Design review of a minibinder against a UspA domain-containing protein

The target is a UspA domain-containing protein from unclassified Candidatus Bathyarchaeota.

Target sequence, possibly one domain of the protein: MFEKILVPIDGSEYSLKALDCAIALAKKFASQVHVIHIVQAVAAVSYGTSFMTWSIYSGSSDITGPSVMINLRNHLQENGQRILATTEAKTREAGIKAVTTLLFGSPAEEIIYFAEKEAIDLIVIGDRGLGAVSRFFLGSVSNNVSRHAPCPVLIVKT

Starting binder sequence: MSKRFRLELERKAPRLGNMDEAELRLSDDDNPLTLILRTPPEQFDEFVAAAVDVLIEQFEAQQ

The two are predicted to dock like this:
């Protein structure tokens, strides 16, 4: 039971508590833990089929828009890598098998796809995430994952 | 002798697909810790048992 546990992490206290619960389960079942962070790309307007780019604070993003988006994307990626590095230290200290992966895309879709692709048999996810006002952060993510996941889900609520 | 705490299990009937849902809450006075489970019915009892163990362990770590 629970050979592969997936833990989506966004750096919030809620996702880190979910990781604590997953670690406890992994010790009981000798599980491998997959920790993922999804960098949600800010939409970019470009010629073709790209997402719309927008900076809420800039009306002059016509020429500088791509540079702003590249800088924001790099910042988010660096932050995601720091989050994953912290979780690597935590899982190593706990003595469990863990793999960290940085993903890009829509959080719920990437979580479900990863669970299918890697044959995950339990998702452990926090009830909420960073930014309580965003309808696309972990609150809505946990609901979507719970409804569409291909495996059991444990939602950790504090 | 020891702290008094309350363990509650609420099993919910409605679910998407063929998954059962339950809520486990462990609290002493005003400090709840809650796990929400979604699992196939055939795994429910074993999953609940594992979740209860985790819930107690995590609750004690908060002390």
């Amino acid at each position: 039971m629970f050979e592969k546990i997936l833990v989506p992490i966004d750096g919030s206290e809620y996702s880190l508590k979910a990781l604590d619960c997953a670690i406890a389960l992994a010790k009981k079942f000798a599980s491998q833990v997959h920790v993922i962070h999804i960098v949600q790309a800010v939409a970019a307007v470009s010629y073709g089929t790209s997402f719309m780019t927008w900076s809420i604070y800039s009306g002059s993003s016509d020429i500088t828009g791509p540079s702003v988006m590249i800088n924001l994307r790099n910042h988010l990626q660096e932050n995601g890598q720091r989050i994953l590095a912290t979780t690597e230290a935590k899982t190593r200290e706990a003595g469990i098998k863990a793999v960290t992966t940085l993903l890009f895309g829509s959080p719920a879709e990437e979580i479900i796809y990863f669970a299918e692709k890697e044959a995950i048999d339990l998702i452990v996810i926090g009830d909420r995430g960073l930014g309580a006002v965003s309808r696309f952060f972990l609150g809505s993510v946990s609901n979507n994952v719970s409804r569409h996941a291909p495996c059991p889900v444990l939602i950790v609520k504090t | 002798m020891s702290k008094r705490f309350r363990l509650e299990l609420e099993r919910k009937a409605p679910r998407l697909g063929n998954m059962d849902e339950a809520e486990l809450r462990l609290s002493d006075d005003d400090n709840p810790l809650t796990l929400i489970l979604r699992t196939p019915p055939e795994q429910f009892d074993e999953f609940v048992a594992a979740a209860v163990d985790v819930l107690i362990e995590q609750f004690e770590a908060q002390q």

The structures and binding effects described here are computed estimates that only experiments could confirm.

1. With L33E, the binder is expected to bind less tightly than the starting design, which remains the parent. Leu33, on the binder's third strand, lightly touches the target's Lys17, Lys157 and Thr158. A glutamate might seem suited to the two lysines, but the candidate cannot be placed reliably on the target, so there is no evidence of a salt bridge. Leucine may do more by supporting the strand.

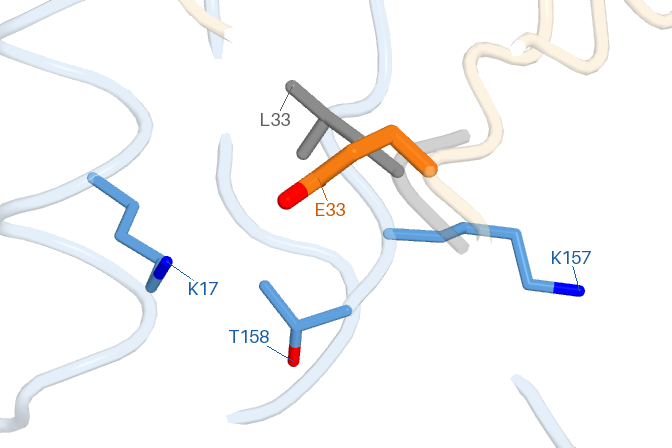
L33E is shown near target Lys17, Lys157 and Thr158, with the old side chain gray, the new one orange and target residues blue. These views use one predicted model apiece and draw its polar contacts as dashes; the text follows the consensus of the predictions, so the two can differ.

2. Following L35I, predicted binding is reduced, and the parent stays. Binder Leu35 rests against the target's Leu154 and Val156, whereas the candidate has no dependable binding geometry. Isoleucine is similarly hydrophobic but branches closer to the backbone, which suggests that this patch is sensitive to shape.

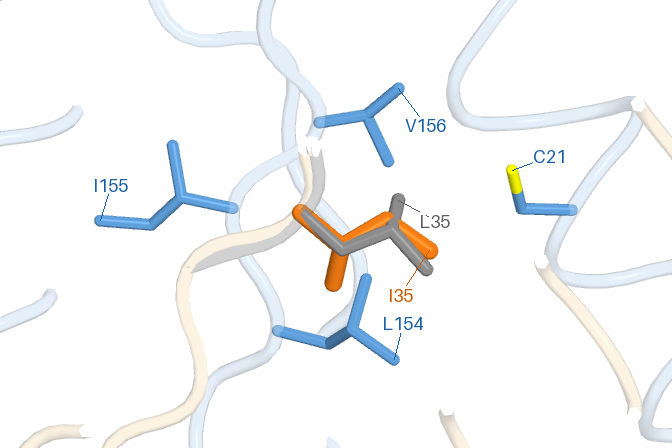
L35I is shown with target Cys21, Leu154, Ile155 and Val156.

3. The modelled interaction between the target and the Q62D candidate is essentially unaffected. Gln62, on the binder's helix, only grazes target Lys17, while Asp62 forms a salt bridge with it. A charge pair at the rim of an interface may gain little over contact with water. The mutation is not kept.

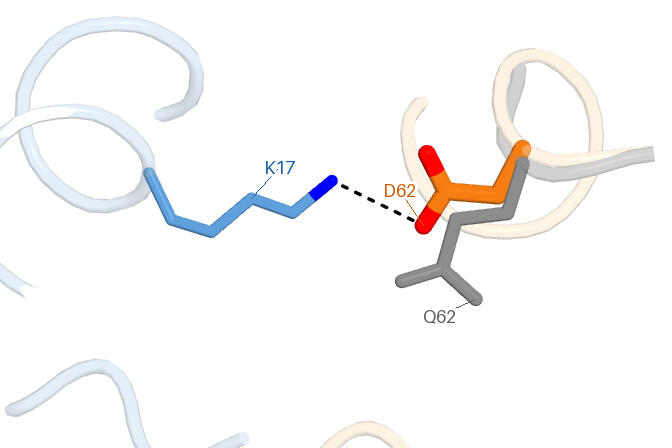
Q62D is shown beside target Lys17.

4. Computationally, the binder carrying P32V binds far more favorably than the parent, and replaces it. Pro32, on the binder's third strand, has no lasting target contact, and Val32 merely brushes target Thr158. Binder Leu33 now settles against target Lys17, while packing is lost between binder Ile36 and target Ile155 and between binder Phe47 and target Pro152. These contacts hardly explain so large a gain. Valine favors strands and has the backbone NH that proline lacks, so it may steady the strand that pairs with the target.

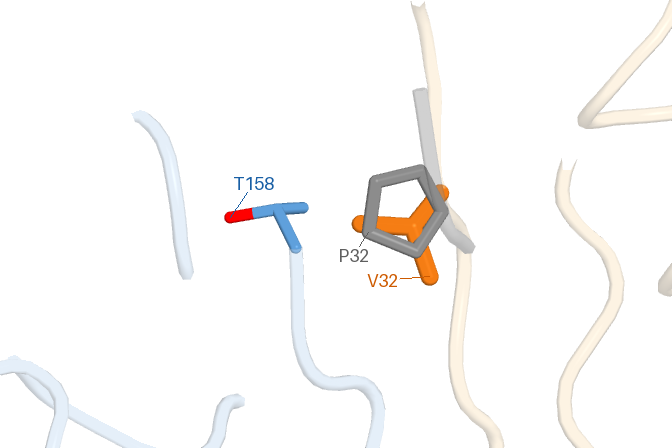
P32V is shown beside target Thr158.

5. The binder is altered by M19R. Its predicted grip is greatly loosened, and the mutation is dropped. Met19, in a binder loop, makes slight contact with target Cys151 and Pro152. With arginine there, no trustworthy complex emerges. A charged group may be a poor match for this largely nonpolar spot.

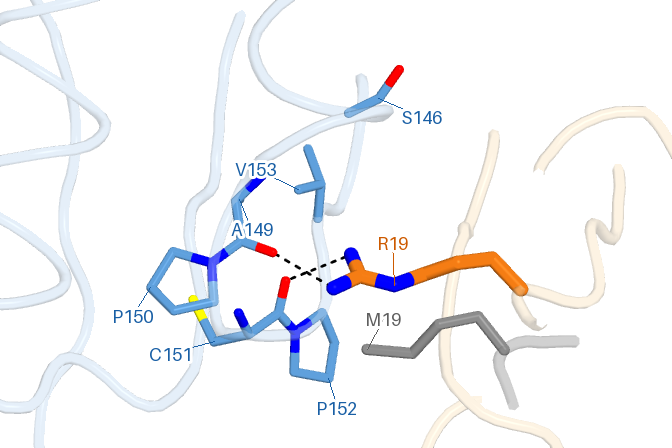
M19R is shown with target Ser146 and Ala149 through Val153.

6. Given T34P+Q58M+Q62R, predicted binding drops sharply, so the parent stands. Binder Thr34 lies against target Lys157 and shares a backbone hydrogen bond with it. On the binder's helix, Gln58 hydrogen-bonds to target Lys17 and contacts Asp20 and Cys21, while Gln62 leans on that same lysine. The candidate's placement is too uncertain to assign contacts. Proline plausibly disrupts the strand pairing, but its effect cannot be separated from those of the other mutations.

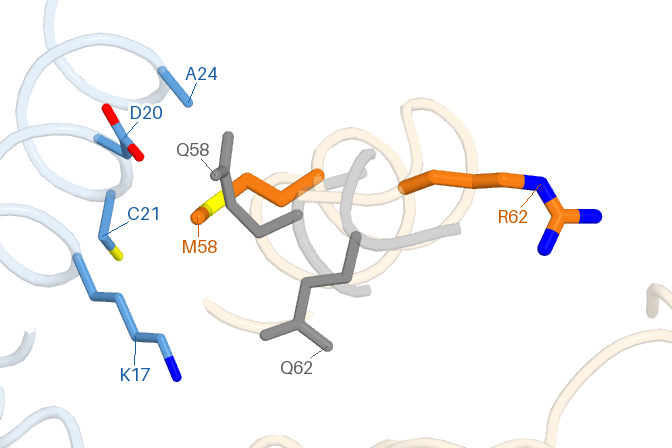
Q58M and Q62R are shown with target Lys17, Asp20, Cys21 and Ala24.

7. With L16E+F47L+Q62M, the binder is expected to bind about as tightly as the parent, which is retained. In a binder loop, Leu16 has no stable partner, whereas Glu16 forms a salt bridge with target Arg147. On the binder's helix, Leu47 keeps phenylalanine's contacts with target Phe2 and Leu122 but loses Leu154, and Met62 only skims target Lys17. Binder Leu37, Gln43 and Glu46 gain packing against target Leu154, Phe2 and Phe29, respectively. The gains and losses may cancel, or each may be small.

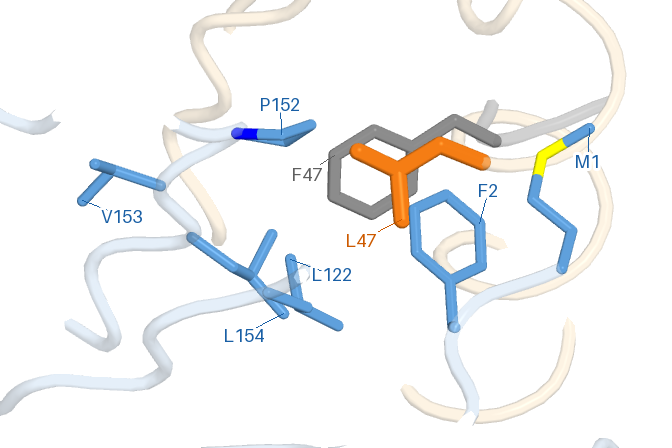
F47L is shown among target residues including Phe2, Leu122 and Leu154.

8. Following A13E+V32P+F47L, computed binding is greatly reduced, and the candidate is set aside. In the parent, loop residue Ala13 has no regular target contact, Val32 grazes target Thr158, and Phe47 meets target Phe2, Leu122 and Leu154. The candidate has no well-defined bound position. The return of Pro32 is the likeliest cause, since it reverses the large gain of candidate 4, though the other mutations may contribute.

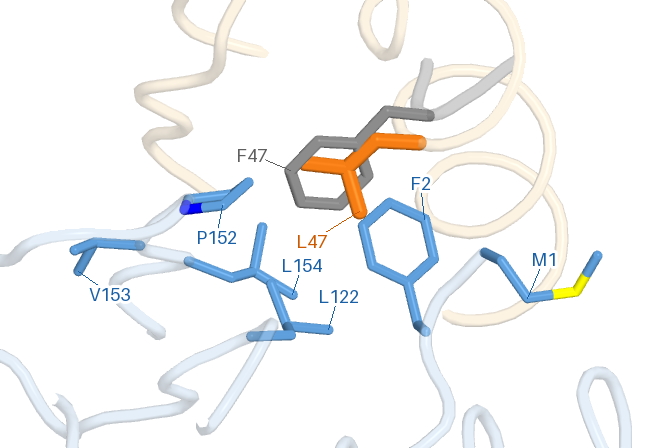
F47L is shown with target Met1, Phe2, Leu122 and Pro152 through Leu154.

9. The predicted interaction between the target and the L35F candidate benefits, making it the new parent. Binder Phe35 preserves leucine's contacts with target Leu154 and Val156 and also reaches Cys21 on a target helix. The ring appears to fill the hydrophobic space between that helix and the target's strand. Together with L35I, this suggests that reach and shape matter here as well as hydrophobicity.

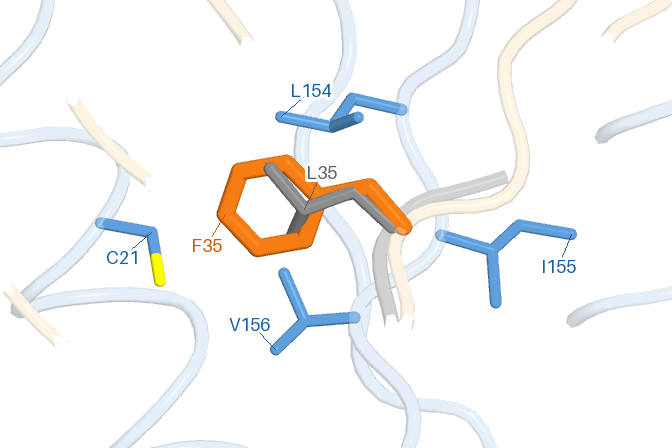
L35F is shown with target Cys21, Leu154, Ile155 and Val156.

10. Computationally, the binder carrying M19R, now alongside Phe35, binds less favorably than the parent and is not kept. Binder Met19 scarcely contacts target Cys151, while Arg19 hydrogen-bonds to the backbone of target Ala149 and Cys151. Binder Leu37 gains contact with target Leu154, and binder Arg38 shifts its hydrogen bond from the backbone of target Ser146 to the side chain. However, binder Asp53 loses its packing and salt bridge with target Lys28. As may also be true of candidate 5, arginine perhaps cannot repay the cost of shedding water here.

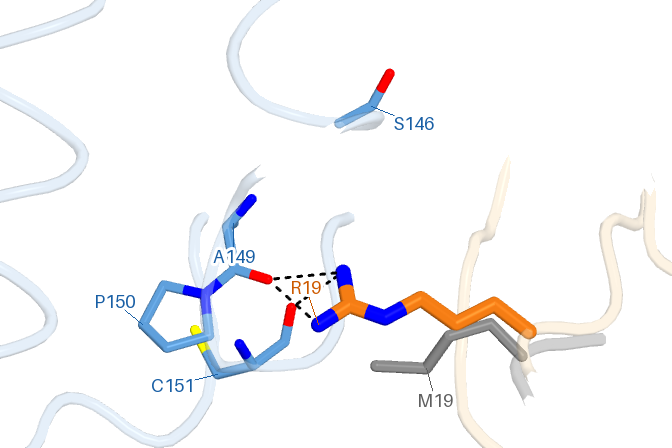
M19R is shown with target Ser146, Ala149, Pro150 and Cys151.

11. The binder is altered by L33Y+Q43D+A50L. Its modelled hold on the target is much weaker, leaving the parent in place. Beforehand, binder Leu33 contacts target Lys17 and Thr158, while Gln43 and Ala50 on the binder's helix meet target Met1 and Phe29, respectively. No reliable arrangement is found for the candidate. Crowding at 33 or 50 and a charge beside target Met1 are all possible causes.

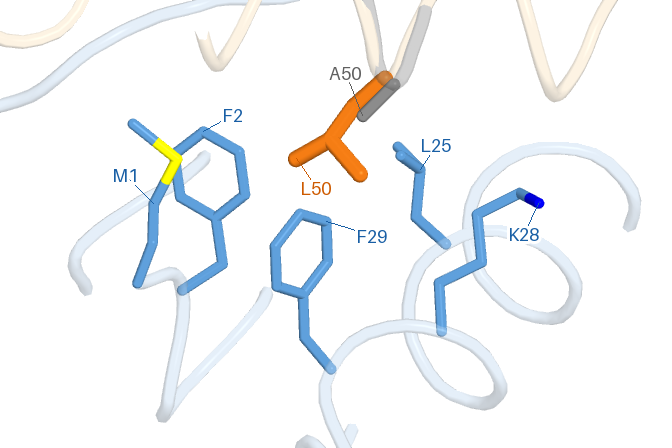
A50L is shown with the candidate laid onto the parent's pose, near target Met1, Phe2, Leu25, Lys28 and Phe29.

12. Given T34Q+R38S+A50W, expected binding falls steeply, and the parent is unchanged. On the binder's strand, Gln34 retains the backbone bond to target Lys157, and Ser38 retains the bonds to target Ser146 and Val153 while adding packing against Ser146. Binder Trp50 reaches beyond alanine's partner, target Phe29, to Met1, Phe2, Leu25 and Leu122. Binder Arg15 and Met19 also gain contact with target Arg147, and binder Ile36 with target Lys157. Yet binder Leu33, Phe47 and Asp53 lose their packing against target Lys17, Leu154 and Lys28, respectively. Tryptophan may wedge the helix out of its best fit, although the strand mutations could also be responsible.

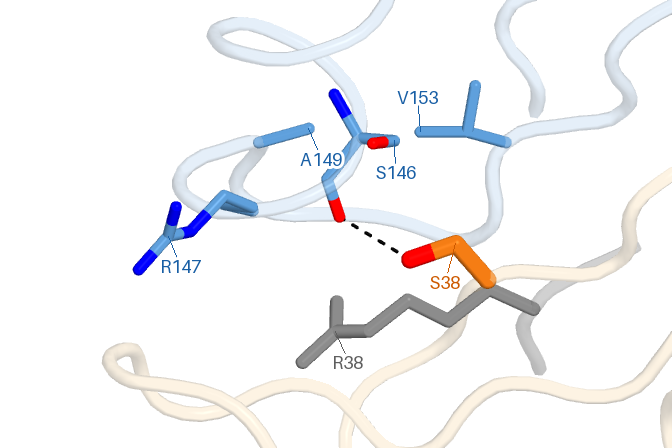
R38S is shown with target Ser146, Arg147, Ala149 and Val153.

13. With L37I+F47L+D53E, the binder is expected to bind more tightly, and it becomes the parent. Binder Leu37 only brushes target Val153 and Leu154, whereas Ile37 sits against Leu154. Binder Leu47 gives up that same leucine while keeping target Phe2 and Leu122, and binder Glu53 preserves aspartate's packing and salt bridge with target Lys28. As in candidate 7, binder Gln43 and Glu46 gain contact with target Phe2 and Phe29. A smaller residue at 47 may let the helix settle while Ile37 covers target Leu154, but no single mutation can be credited.

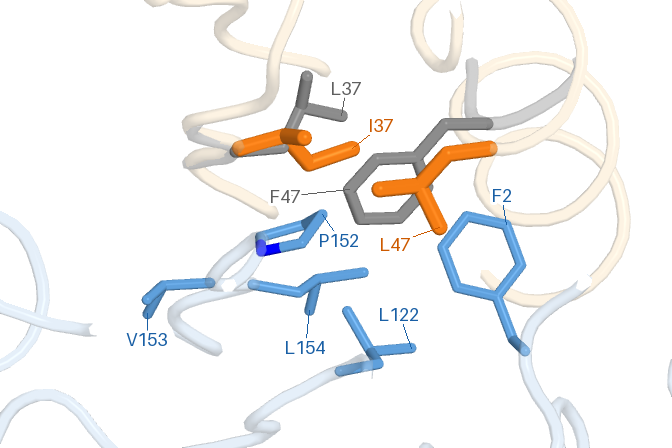
F47L and L37I are shown with target Phe2, Leu122 and Pro152 through Leu154.

14. Following N31D, predicted binding is essentially unaltered, and the parent is kept. Neither asparagine nor aspartate at this binder loop position makes a persistent target contact, which probably explains the indifference. A hydrogen bond appears between binder Gln62 and target Lys17 without evident benefit.

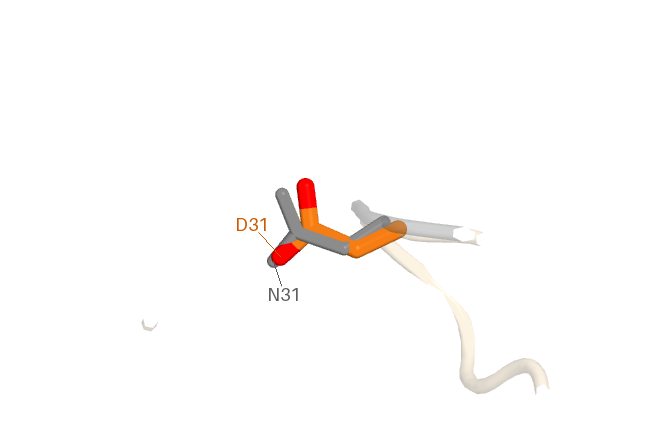
N31D is shown with no target residue close enough to be drawn.

15. The computed interaction between the target and the E46R candidate is largely unaffected, so the mutation is not adopted. Glu46, on the binder's helix, lies against target Met1 and Phe29, and Arg46 keeps only Phe29. Tolerance of the reversed charge suggests that the side chain's carbon stem supplies the contact.

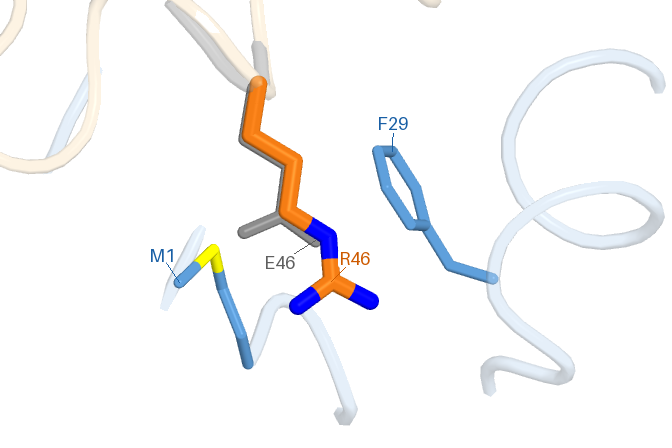
E46R is shown with target Met1 and Phe29.

16. Computationally, the binder carrying Q58E binds comparably to the parent, which stays. Like glutamine, binder Glu58 rests against target Asp20 and Cys21. It adds a salt bridge and a backbone hydrogen bond with target Lys17, but also brings its negative charge close to Asp20. The attraction and repulsion may offset each other.

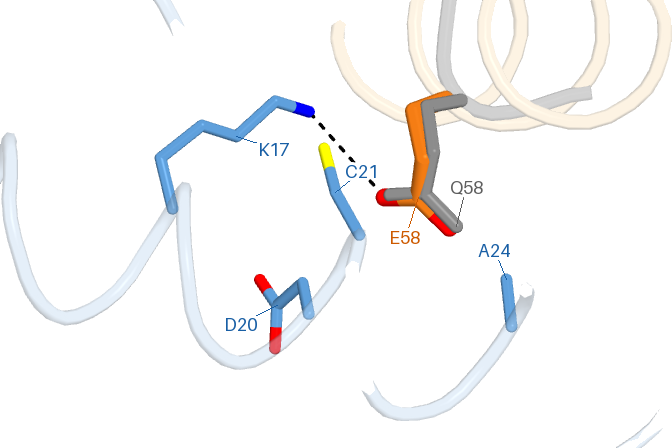
Q58E is shown with target Lys17, Asp20, Cys21 and Ala24.

17. The binder is altered by L47W. Its predicted grip is greatly loosened, and the candidate is discarded. Binder Trp47 keeps target Phe2 and Leu122 and adds Leu25 and Leu154, while binder Met19 gains target Cys151. However, binder Ile37, Gln43 and Glu46 lose their packing against target Leu154, Phe2 and Phe29, the very contacts gained in candidate 13. Since both leucine and phenylalanine are accommodated, tryptophan probably exceeds the available space and displaces its neighbors.

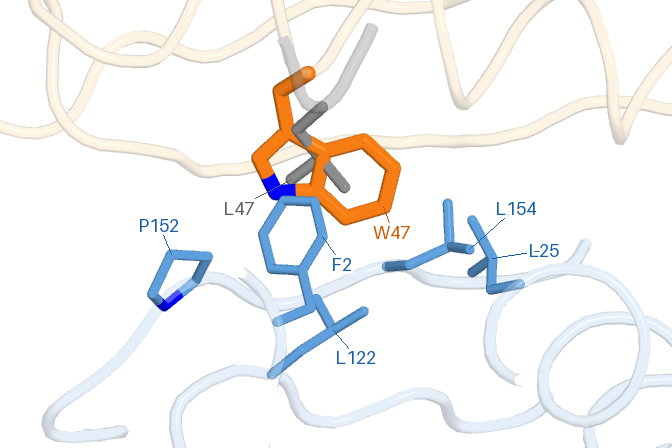
L47W is shown with target Phe2, Leu25, Leu122, Pro152 and Leu154.

18. Given E46K, predicted binding stays about level, and the parent is retained. Binder Lys46 keeps glutamate's contact with target Phe29 and loses Met1, just as arginine does. This again suggests that charge matters little here.

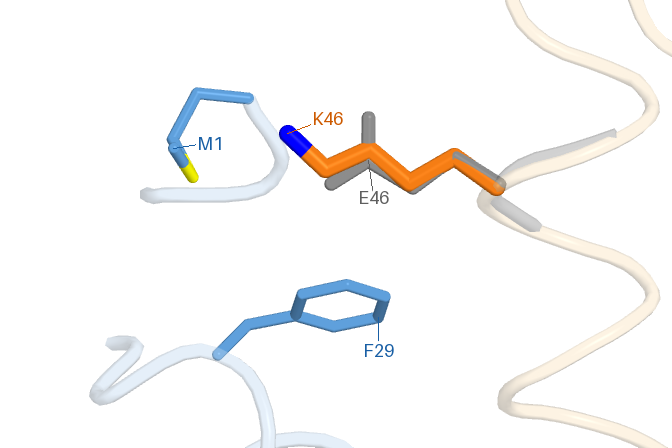
E46K is shown with target Met1 and Phe29.

The best design overall is candidate 13, which carries P32V+L35F+L37I+F47L+D53E. It is predicted to bind far better than the starting design, and its interface is modelled with confidence.

Final binder sequence: MSKRFRLELERKAPRLGNMDEAELRLSDDDNVLTFIIRTPPEQFDELVAAAVEVLIEQFEAQQ

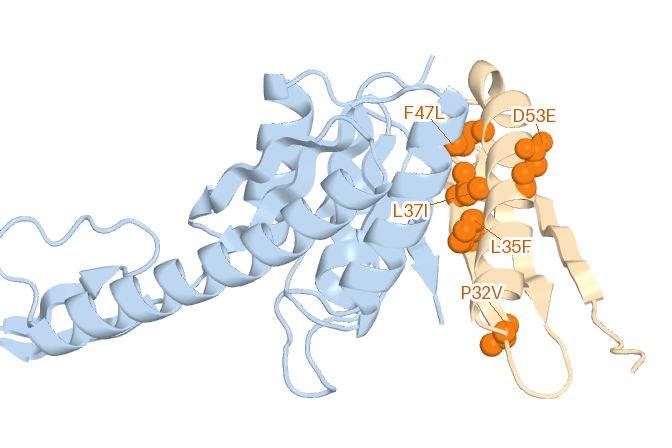
The final complex is shown with the target pale blue, the binder pale orange and the side chains that differ from the start as orange spheres.

The predictions favor a binder that pairs a strand with the target's, through backbone hydrogen bonds from binder Thr34, Ile36 and Arg38 to target Lys157, Ile155 and Val153. Along this binder strand, they prefer valine to proline at 32 and leucine to glutamate at 33. Phenylalanine suits position 35, where it spans target Cys21, Leu154 and Val156. Isoleucine at 37 covers target Leu154, though its benefit is seen only together with Leu47 and Glu53.

On the binder's helix, the favored design has modestly sized nonpolar residues: Leu47 against target Phe2 and Leu122, Ala50 against target Phe29, and Val54 against target Cys21, Ala24, Leu25 and Lys28. Binder Glu53 and Glu57 form salt bridges with that lysine. Position 46 accepts long side chains of either charge, and extra salt bridges to target Lys17 bring no clear predicted gain.

The predictions argue against proline in the binder's pairing strand, isoleucine at 35, arginine at 19 and tryptophan at 47. Larger residues at 50 are also suspect, although they, like Pro34, appear only alongside other mutations. Added bulk is favored where it preserves the neighboring contacts and disfavored where it costs them.